Researcher: The target is lactoylglutathione lyase from Eubacteriales, possibly just one domain: MAKITAIGHLGFNVKDMDETIKFYTKALGFKYGFTIEKDGKPWIEYYKACDNQFFEFFYGGSGDAPAAGQSYAHVCLEVDDMEAYVKQIEAAGYELDIRPKMGGDGNIQAWVVDPDGNRIELMQMSPTSKQRTC

The binder is a nanobody, numbered sequentially rather than by an antibody scheme: QVQLQESGGGLVQAGGSLRLSCAVSGSIDGIYSVGWYRQAPGKQREFVASIFRYGYTTYRDSVKGRFTISRDNAKNTVYLQMNSLKPEDTAVYYCNALVVDADDPSRQNSYWGQGTQVTVSS

Structure prediction before any mutation:
Amino acid sequence: MAKITAIGHLGFNVKDMDETIKFYTKALGFKYGFTIEKDGKPWIEYYKACDNQFFEFFYGGSGDAPAAGQSYAHVCLEVDDMEAYVKQIEAAGYELDIRPKMGGDGNIQAWVVDPDGNRIELMQMSPTSKQRTC
Amino acid sequence: QVQLQESGGGLVQAGGSLRLSCAVSGSIDGIYSVGWYRQAPGKQREFVASIFRYGYTTYRDSVKGRFTISRDNAKNTVYLQMNSLKPEDTAVYYCNALVVDADDPSRQNSYWGQGTQVTVSS
Repeated sequence: MAKITAIGHLGFNVKDMDETIKFYTKALGFKYGFTIEKDGKPWIEYYKACDNQFFEFFYGGSGDAPAAGQSYAHVCLEVDDMEAYVKQIEAAGYELDIRPKMGGDGNIQAWVVDPDGNRIELMQMSPTSKQRTC
Repeated sequence: QVQLQESGGGLVQAGGSLRLSCAVSGSIDGIYSVGWYRQAPGKQREFVASIFRYGYTTYRDSVKGRFTISRDNAKNTVYLQMNSLKPEDTAVYYCNALVVDADDPSRQNSYWGQGTQVTVSS
């Protein structure tokens, strides 16, 4: 029977591609994937969060942050070592929106905001978290 | 609860300058972005500029190079310096804050000021 096998990518409209790439690579550790061109010019930049998991960044975003209360809220990126990851973000010159705290399911969460105002949850999952055990 | 109070609007001739202020008060710890929007009569409200907690700024293309958003953390005030003003900049300018809920970081709210009129005569 046919099935979904992965979330292939999340797409974002980006105002300043250089700032976005700096944030995602220097702070969050994303790696370059590839560029799709249109009319001989860069159109979409693909960056890997981890093996086989991509964000795609489109040029030409407005810079207007997502409004409160829209259906899309945030993306969550799972991290292996929250303390080390926070140090990496701060060493790159960025601040956390919400510093690490214990959630209700035993997971450690923290929050950052990208240059276009997209909120990103960082989560170190407990071995017993419901997301791991369901 | 976040309160925003804009000031600094007025009437100015084309080519002139104005500095708008947005004084932010209340429960400000969760603010991650403060921005300026504007609305001309008969038009939809449009994005002008924003500044994030870590200092990154972004601008609508039509104002980039003419407008500068900045922040004074000691005064909890965000400024919009508007230079080389044009008649098409005429609008009510609104300050907006995006705020994370203190108890539930997955929630956020948007707060708006009352607006300040900017009129640029030719």

Where does it sit?

Modeller: Its CDR2 loop lies against the target's Pro115, CDR3 covers Ile98, Trp111 and Arg119, and the framework meets Lys15, Gly63 and Asp64. Every structure and every change in binding here is computed, with nothing measured.

Researcher: The opening round changes leucine 98 to lysine and serine 106 to proline, in CDR3. Leu98 grazes the target's Ala65 and Pro66, while Ser106 rests on its Trp111. What happens?

Modeller: The pair is predicted to be very harmful. Lys98 meets the target's Ala65, and Pro106 stays on Trp111, so contacts explain little. Burying a charge or stiffening the loop could be responsible.

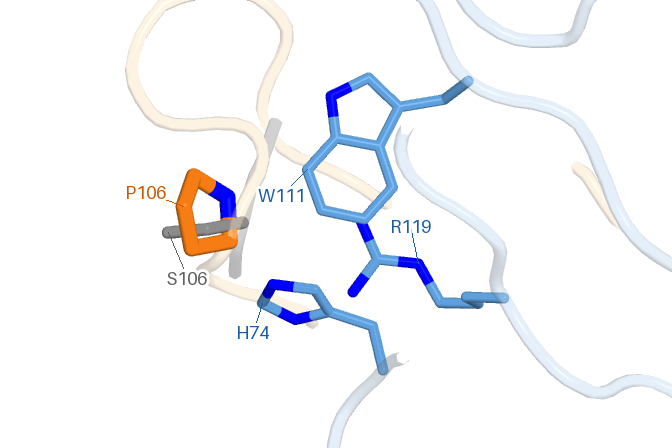
Serine 106 to proline near target His74, Trp111 and Arg119, with the old side chain gray, the new orange and target residues blue. Each close-up shows one of several predicted models, with close polar atoms joined by dashes; some don't hold up in repeat predictions, and the text doesn't count them.

Researcher: What about asparagine 109 to tyrosine with serine 110 to aspartate? Both CDR3 residues only brush the target's Ala68.

Modeller: That design is far less likely to bind, by the model. It has no reliable placement, so I cannot describe new contacts or blame either substitution.

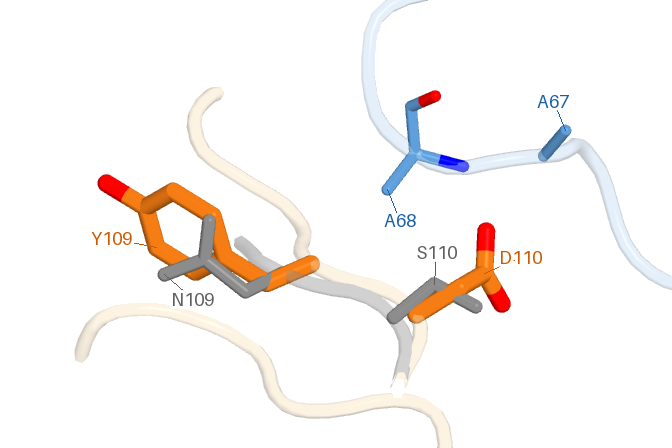
Asparagine 109 to tyrosine and serine 110 to aspartate, overlaid on the earlier pose near target Ala67 and Ala68.

Researcher: In CDR2, take tyrosine 56 to histidine and threonine 58 to asparagine. Tyr56 lies against the target's Glu19 and Pro115, and Thr58 against its Gly63.

Modeller: Together they are predicted to stabilize the complex, giving a new lead. Both keep their contacts and add a hydrogen bond to the target's Pro115 backbone. These polar side chains probably suit the exposed backbone there, though the credit cannot be divided.

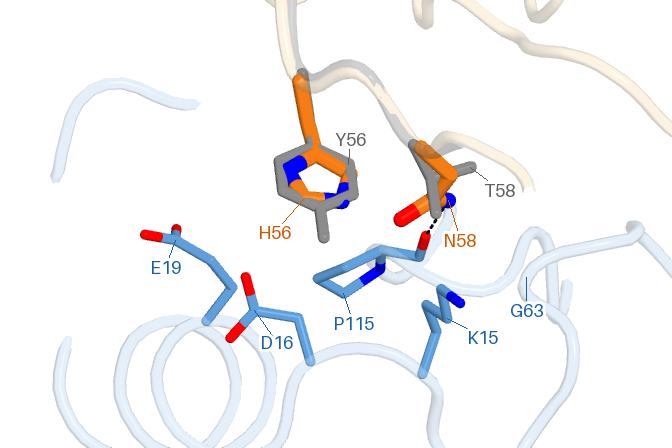
Tyrosine 56 to histidine and threonine 58 to asparagine, with target Glu19, Gly63 and Pro115.

Researcher: From that lead, consider arginine 53 to valine and serine 106 to aspartate. Arg53, in CDR2, leans on the target's Glu95, and Ser106 on its Trp111.

Modeller: The result is inferior by the score. Val53 hardly reaches Glu95, and Asp106, still on Trp111, sits near the target's Glu121. Losing a positive charge beside one glutamate and adding a negative charge beside another could both cost something.

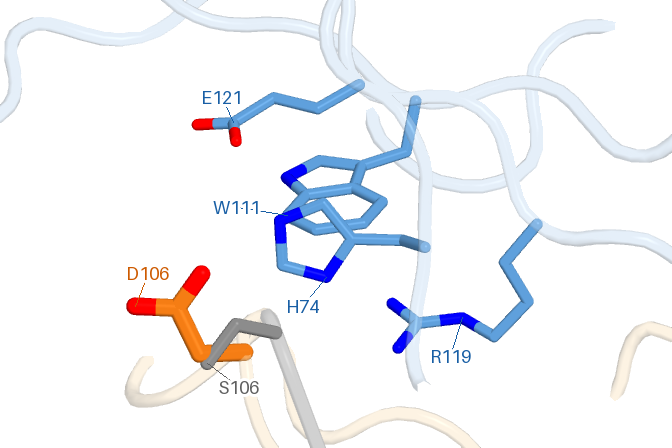
Serine 106 to aspartate, with target Trp111, Arg119 and Glu121.

Researcher: And tyrosine 54 to phenylalanine with serine 110 to glutamate? Tyr54, in CDR2, touches the target's Tyr94, Glu95 and Val113 and hydrogen-bonds to its backbone at Val113 and Asp114. Ser110 skims its Ala68.

Modeller: These are predicted to be harmless, without improving on the current lead. Phe54 loses those bonds but contacts the target's Tyr94, Asp114 and Pro115, while Glu110 bonds to the Ala68 backbone. Either the hydroxyl is dispensable or the new contacts compensate.

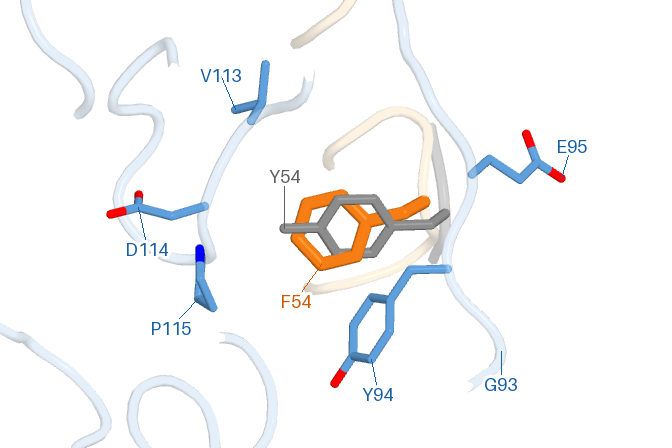
Tyrosine 54 to phenylalanine, with target Tyr94, Val113, Asp114 and Pro115.

Researcher: In CDR3, how about proline 105 to methionine and glutamine 108 to glutamate? Pro105 covers the target's Ile98 and Trp111, its backbone bonding to Arg119. Gln108 touches the target's Ala68.

Modeller: By the score it is level with the current lead, which stays. Met105 keeps Trp111 and the backbone bond, trading Ile98 for the target's Lys101 and Gln109. Glu108 forms a salt bridge with Arg119. Exposed salt bridges often add little, since water competes for both charges.

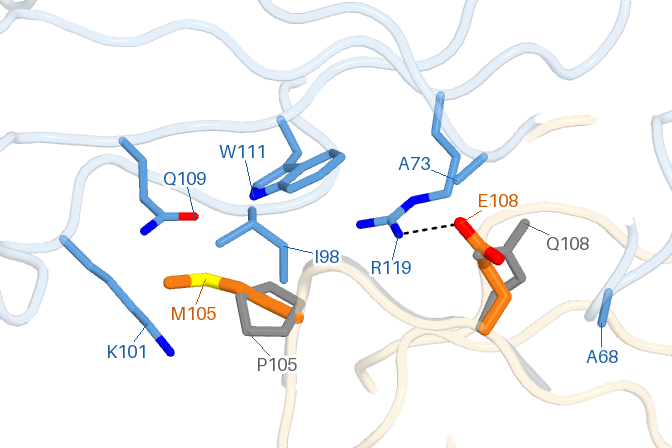
Proline 105 to methionine and glutamine 108 to glutamate, with target Ile98, Lys101, Trp111 and Arg119.

Researcher: Another round pairs phenylalanine 52 to tryptophan with serine 106 to alanine. Phe52, in CDR2, sits on the target's Pro115, Asp116 and Gly117, and Ser106 on its Trp111.

Modeller: That is predicted to destabilize the complex severely. Trp52 reaches the target's Phe23 and Tyr94 and bonds to the Asp114 backbone. Ala106 keeps Trp111 and gains a backbone bond to Arg119. However, the binder's Tyr32 and Arg53 lose contacts and Tyr54 changes its bonding, suggesting that the larger ring displaces its neighbours.

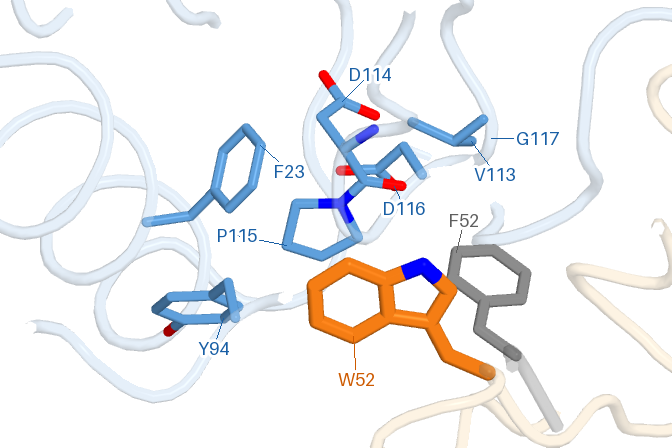
Phenylalanine 52 to tryptophan, with target Phe23, Tyr94, Asp114 and Pro115.

Researcher: What of asparagine 58 to leucine and tyrosine 59 to phenylalanine, in CDR2? Asn58 touches the target's Gly63 and bonds to its Pro115 backbone. Tyr59 bonds through its own backbone to the target's Lys15.

Modeller: By the model, binding becomes much less likely. Phe59 keeps its bond, while Leu58 touches Lys15 and Gly63 but cannot bond to Pro115. That lost bond is a plausible cause, although the missing hydroxyl at 59 may contribute.

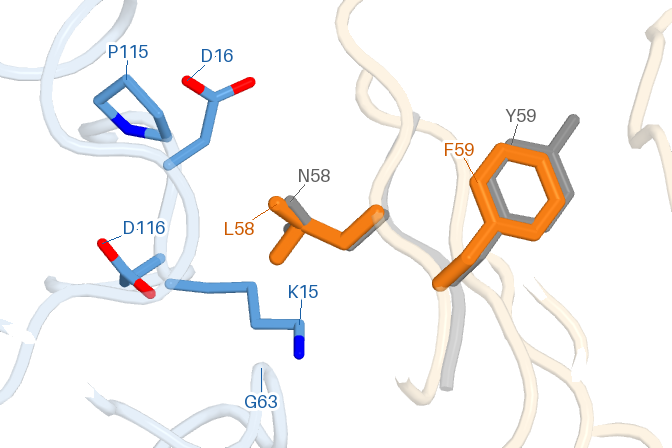
Asparagine 58 to leucine and tyrosine 59 to phenylalanine, with target Lys15, Gly63 and Pro115.

Researcher: Suppose we take proline 105 to isoleucine and serine 110 to methionine. Pro105 engages the target's Ile98, Trp111 and Arg119, and Ser110 just reaches its Ala68.

Modeller: The combination is predicted to be highly harmful, and no dependable binding arrangement emerges. A branched residue at 105 might disturb the loop, but Met110 could equally be responsible.

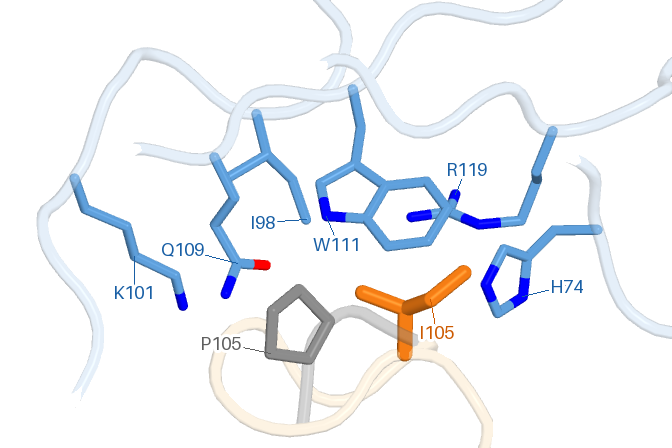
Proline 105 to isoleucine, with target Ile98, Trp111 and Arg119.

Researcher: How do tyrosine 59 to isoleucine and serine 106 to arginine fare? The old contacts are the backbone bond to the target's Lys15 and packing against its Trp111, respectively.

Modeller: They are predicted to be neutral, so the current lead stands. Both contacts survive. A backbone bond needs no particular side chain, and position 106 apparently has room for a long one.

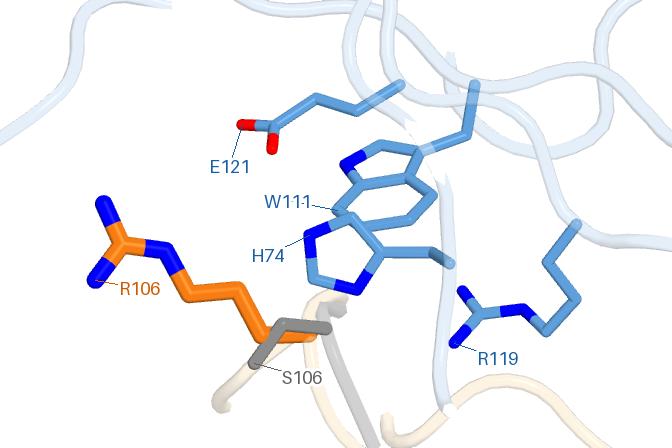
Serine 106 to arginine, with target Trp111, Arg119 and Glu121.

Researcher: Now serine 33 to isoleucine, in CDR1, with tyrosine 54 to phenylalanine. Ser33 has no lasting target contact. Tyr54 touches the target's Tyr94, Glu95 and Val113, with bonds to the Val113 and Asp114 backbone.

Modeller: This design is superior by the score and becomes the current lead. Ile33 lightly touches the target's Ala65 and Gly117, and Phe54 settles on Glu95 and Leu96. The binder's Asn58 gains a bond to the target's Gly63 backbone, though Tyr32, Arg53 and His56 each lose a contact. Phe54 brought no gain alongside Glu110, so Ile33 may be helping CDR2 reseat, but it never appears alone.

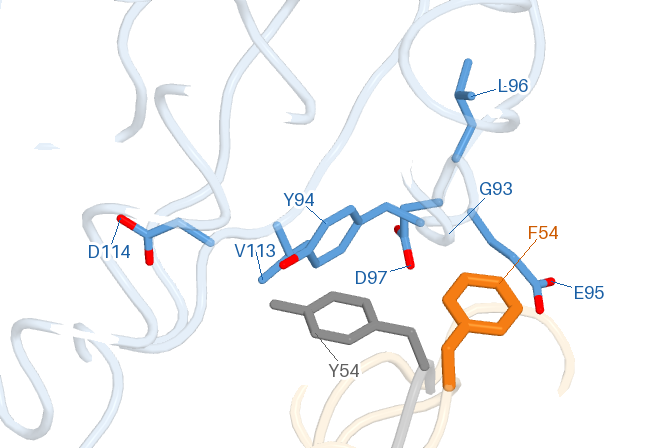
Tyrosine 54 to phenylalanine, with target Glu95, Leu96, Val113 and Asp114.

Researcher: On that lead, what about tyrosine 59 to asparagine and serine 110 to alanine? Tyr59 has its backbone bond to the target's Lys15, and Ser110 grazes its Ala68.

Modeller: The design is about as likely to bind, by the model, and is not carried forward. Both contacts persist, suggesting that neither original side chain is essential.

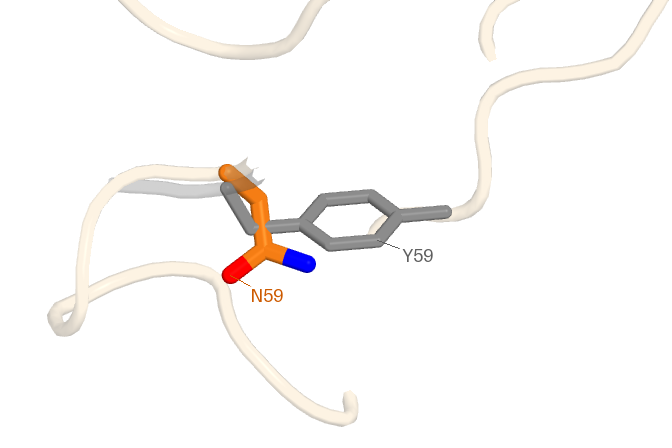
Tyrosine 59 to asparagine, with no target residue near enough to draw.

Researcher: And tyrosine 59 to phenylalanine with aspartate 103 to asparagine? Tyr59 bonds to the target's Lys15 as before, while Asp103, in CDR3, only skims its Lys101.

Modeller: Mild as they look, these substitutions are predicted to destabilize the complex greatly, and the binder has no trustworthy position. Lost attraction to Lys101 is possible, but Phe59 also appears in an earlier steep decline, so the cause is unresolved.

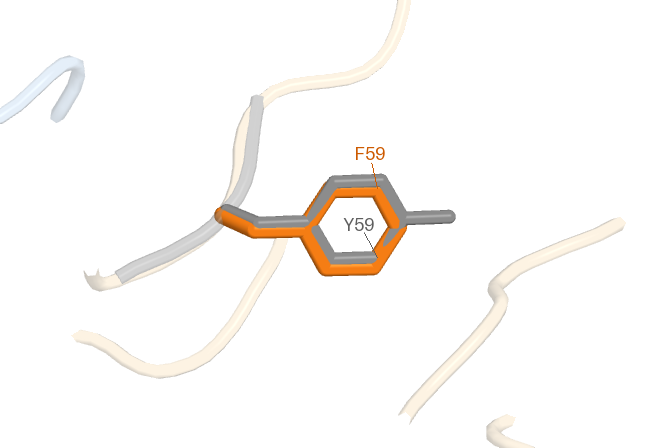
Tyrosine 59 to phenylalanine, overlaid on the earlier pose, with no target residue near enough to draw.

Researcher: Consider asparagine 58 to lysine and tyrosine 59 to serine. Asn58 now bonds to the target's backbone at Gly63 and Pro115, and Tyr59 to its Lys15.

Modeller: That is far inferior by the score, with no credible docked structure. Lys58 probably cannot reproduce the short amide's bonds and may repel the target's Lys15, though Ser59 is not cleared.

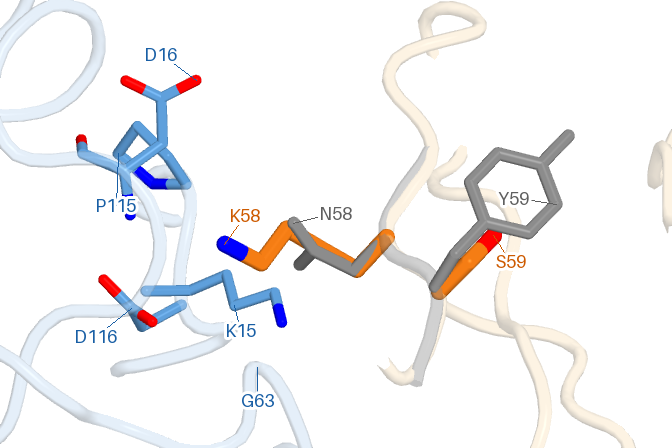
Asparagine 58 to lysine and tyrosine 59 to serine, overlaid on the earlier pose near target Lys15, Gly63 and Pro115.

Researcher: What about asparagine 58 to threonine and proline 105 to leucine? Asn58 links the target's Gly63 and Pro115, and Pro105 meets its Ile98, Trp111 and Arg119.

Modeller: The prediction is strongly harmful. Thr58 loses both hydrogen bonds and nearly all contact. Leu105 keeps Ile98 and the Arg119 bond but swaps Trp111 for the target's Lys101. Either loss could matter.

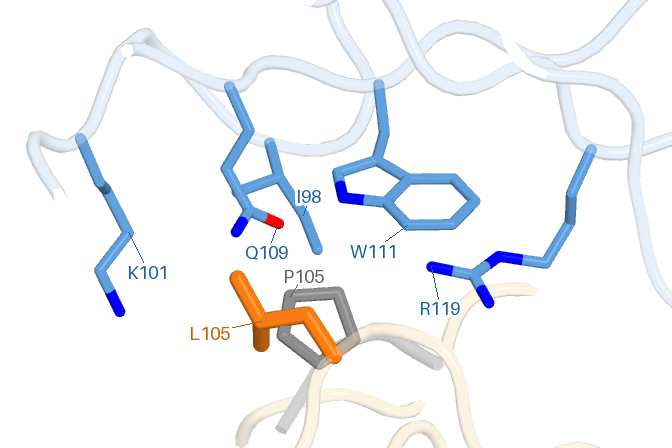
Proline 105 to leucine, with target Ile98, Lys101, Trp111 and Arg119.

Researcher: Which design comes out best overall?

Modeller: The one carrying Ile33, Phe54, His56 and Asn58. It is far more likely to bind than the start, by the model, and its interface is confidently predicted: QVQLQESGGGLVQAGGSLRLSCAVSGSIDGIYIVGWYRQAPGKQREFVASIFRFGHTNYRDSVKGRFTISRDNAKNTVYLQMNSLKPEDTAVYYCNALVVDADDPSRQNSYWGQGTQVTVSS

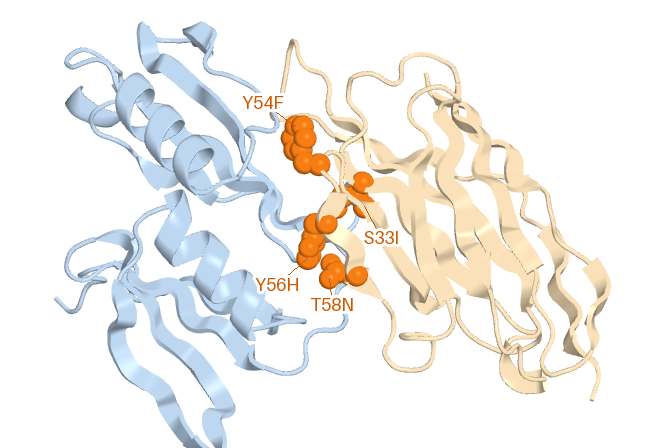
The whole final complex, with the target pale blue, the binder pale orange and side chains that differ from the start as orange spheres.

Researcher: So what does this target want from a binder?

Modeller: The predictions favor polar side chains facing its exposed backbone: His56 bonding to Pro115, and Asn58 bridging Pro115 and Gly63. They favor phenylalanine at 52 over the target's Val113, Pro115 and Gly117, and at 54 over its Glu95 and Leu96, accompanied by Ile33. In CDR3, Val100 and Pro105 provide nonpolar cover for the target's Ile98, with Pro105 also on Trp111 and bonded through its backbone to Arg119.

Around these, the binder's Arg53 and Asp61 form salt bridges with the target's Asp97 and Lys15. Tyr32 lies on the target's Val113 and Arg119, and framework Tyr37 and Phe47 meet its Asp64. Positions 59, 106 and 110 tolerate some substitutions, without a predicted gain.

Because substitutions come in pairs, the cautions are tentative. The predictions disfavor replacing Asn58, tryptophan at 52, phenylalanine at 59, branched residues at 105 and a negative charge at 106, near the target's Glu121.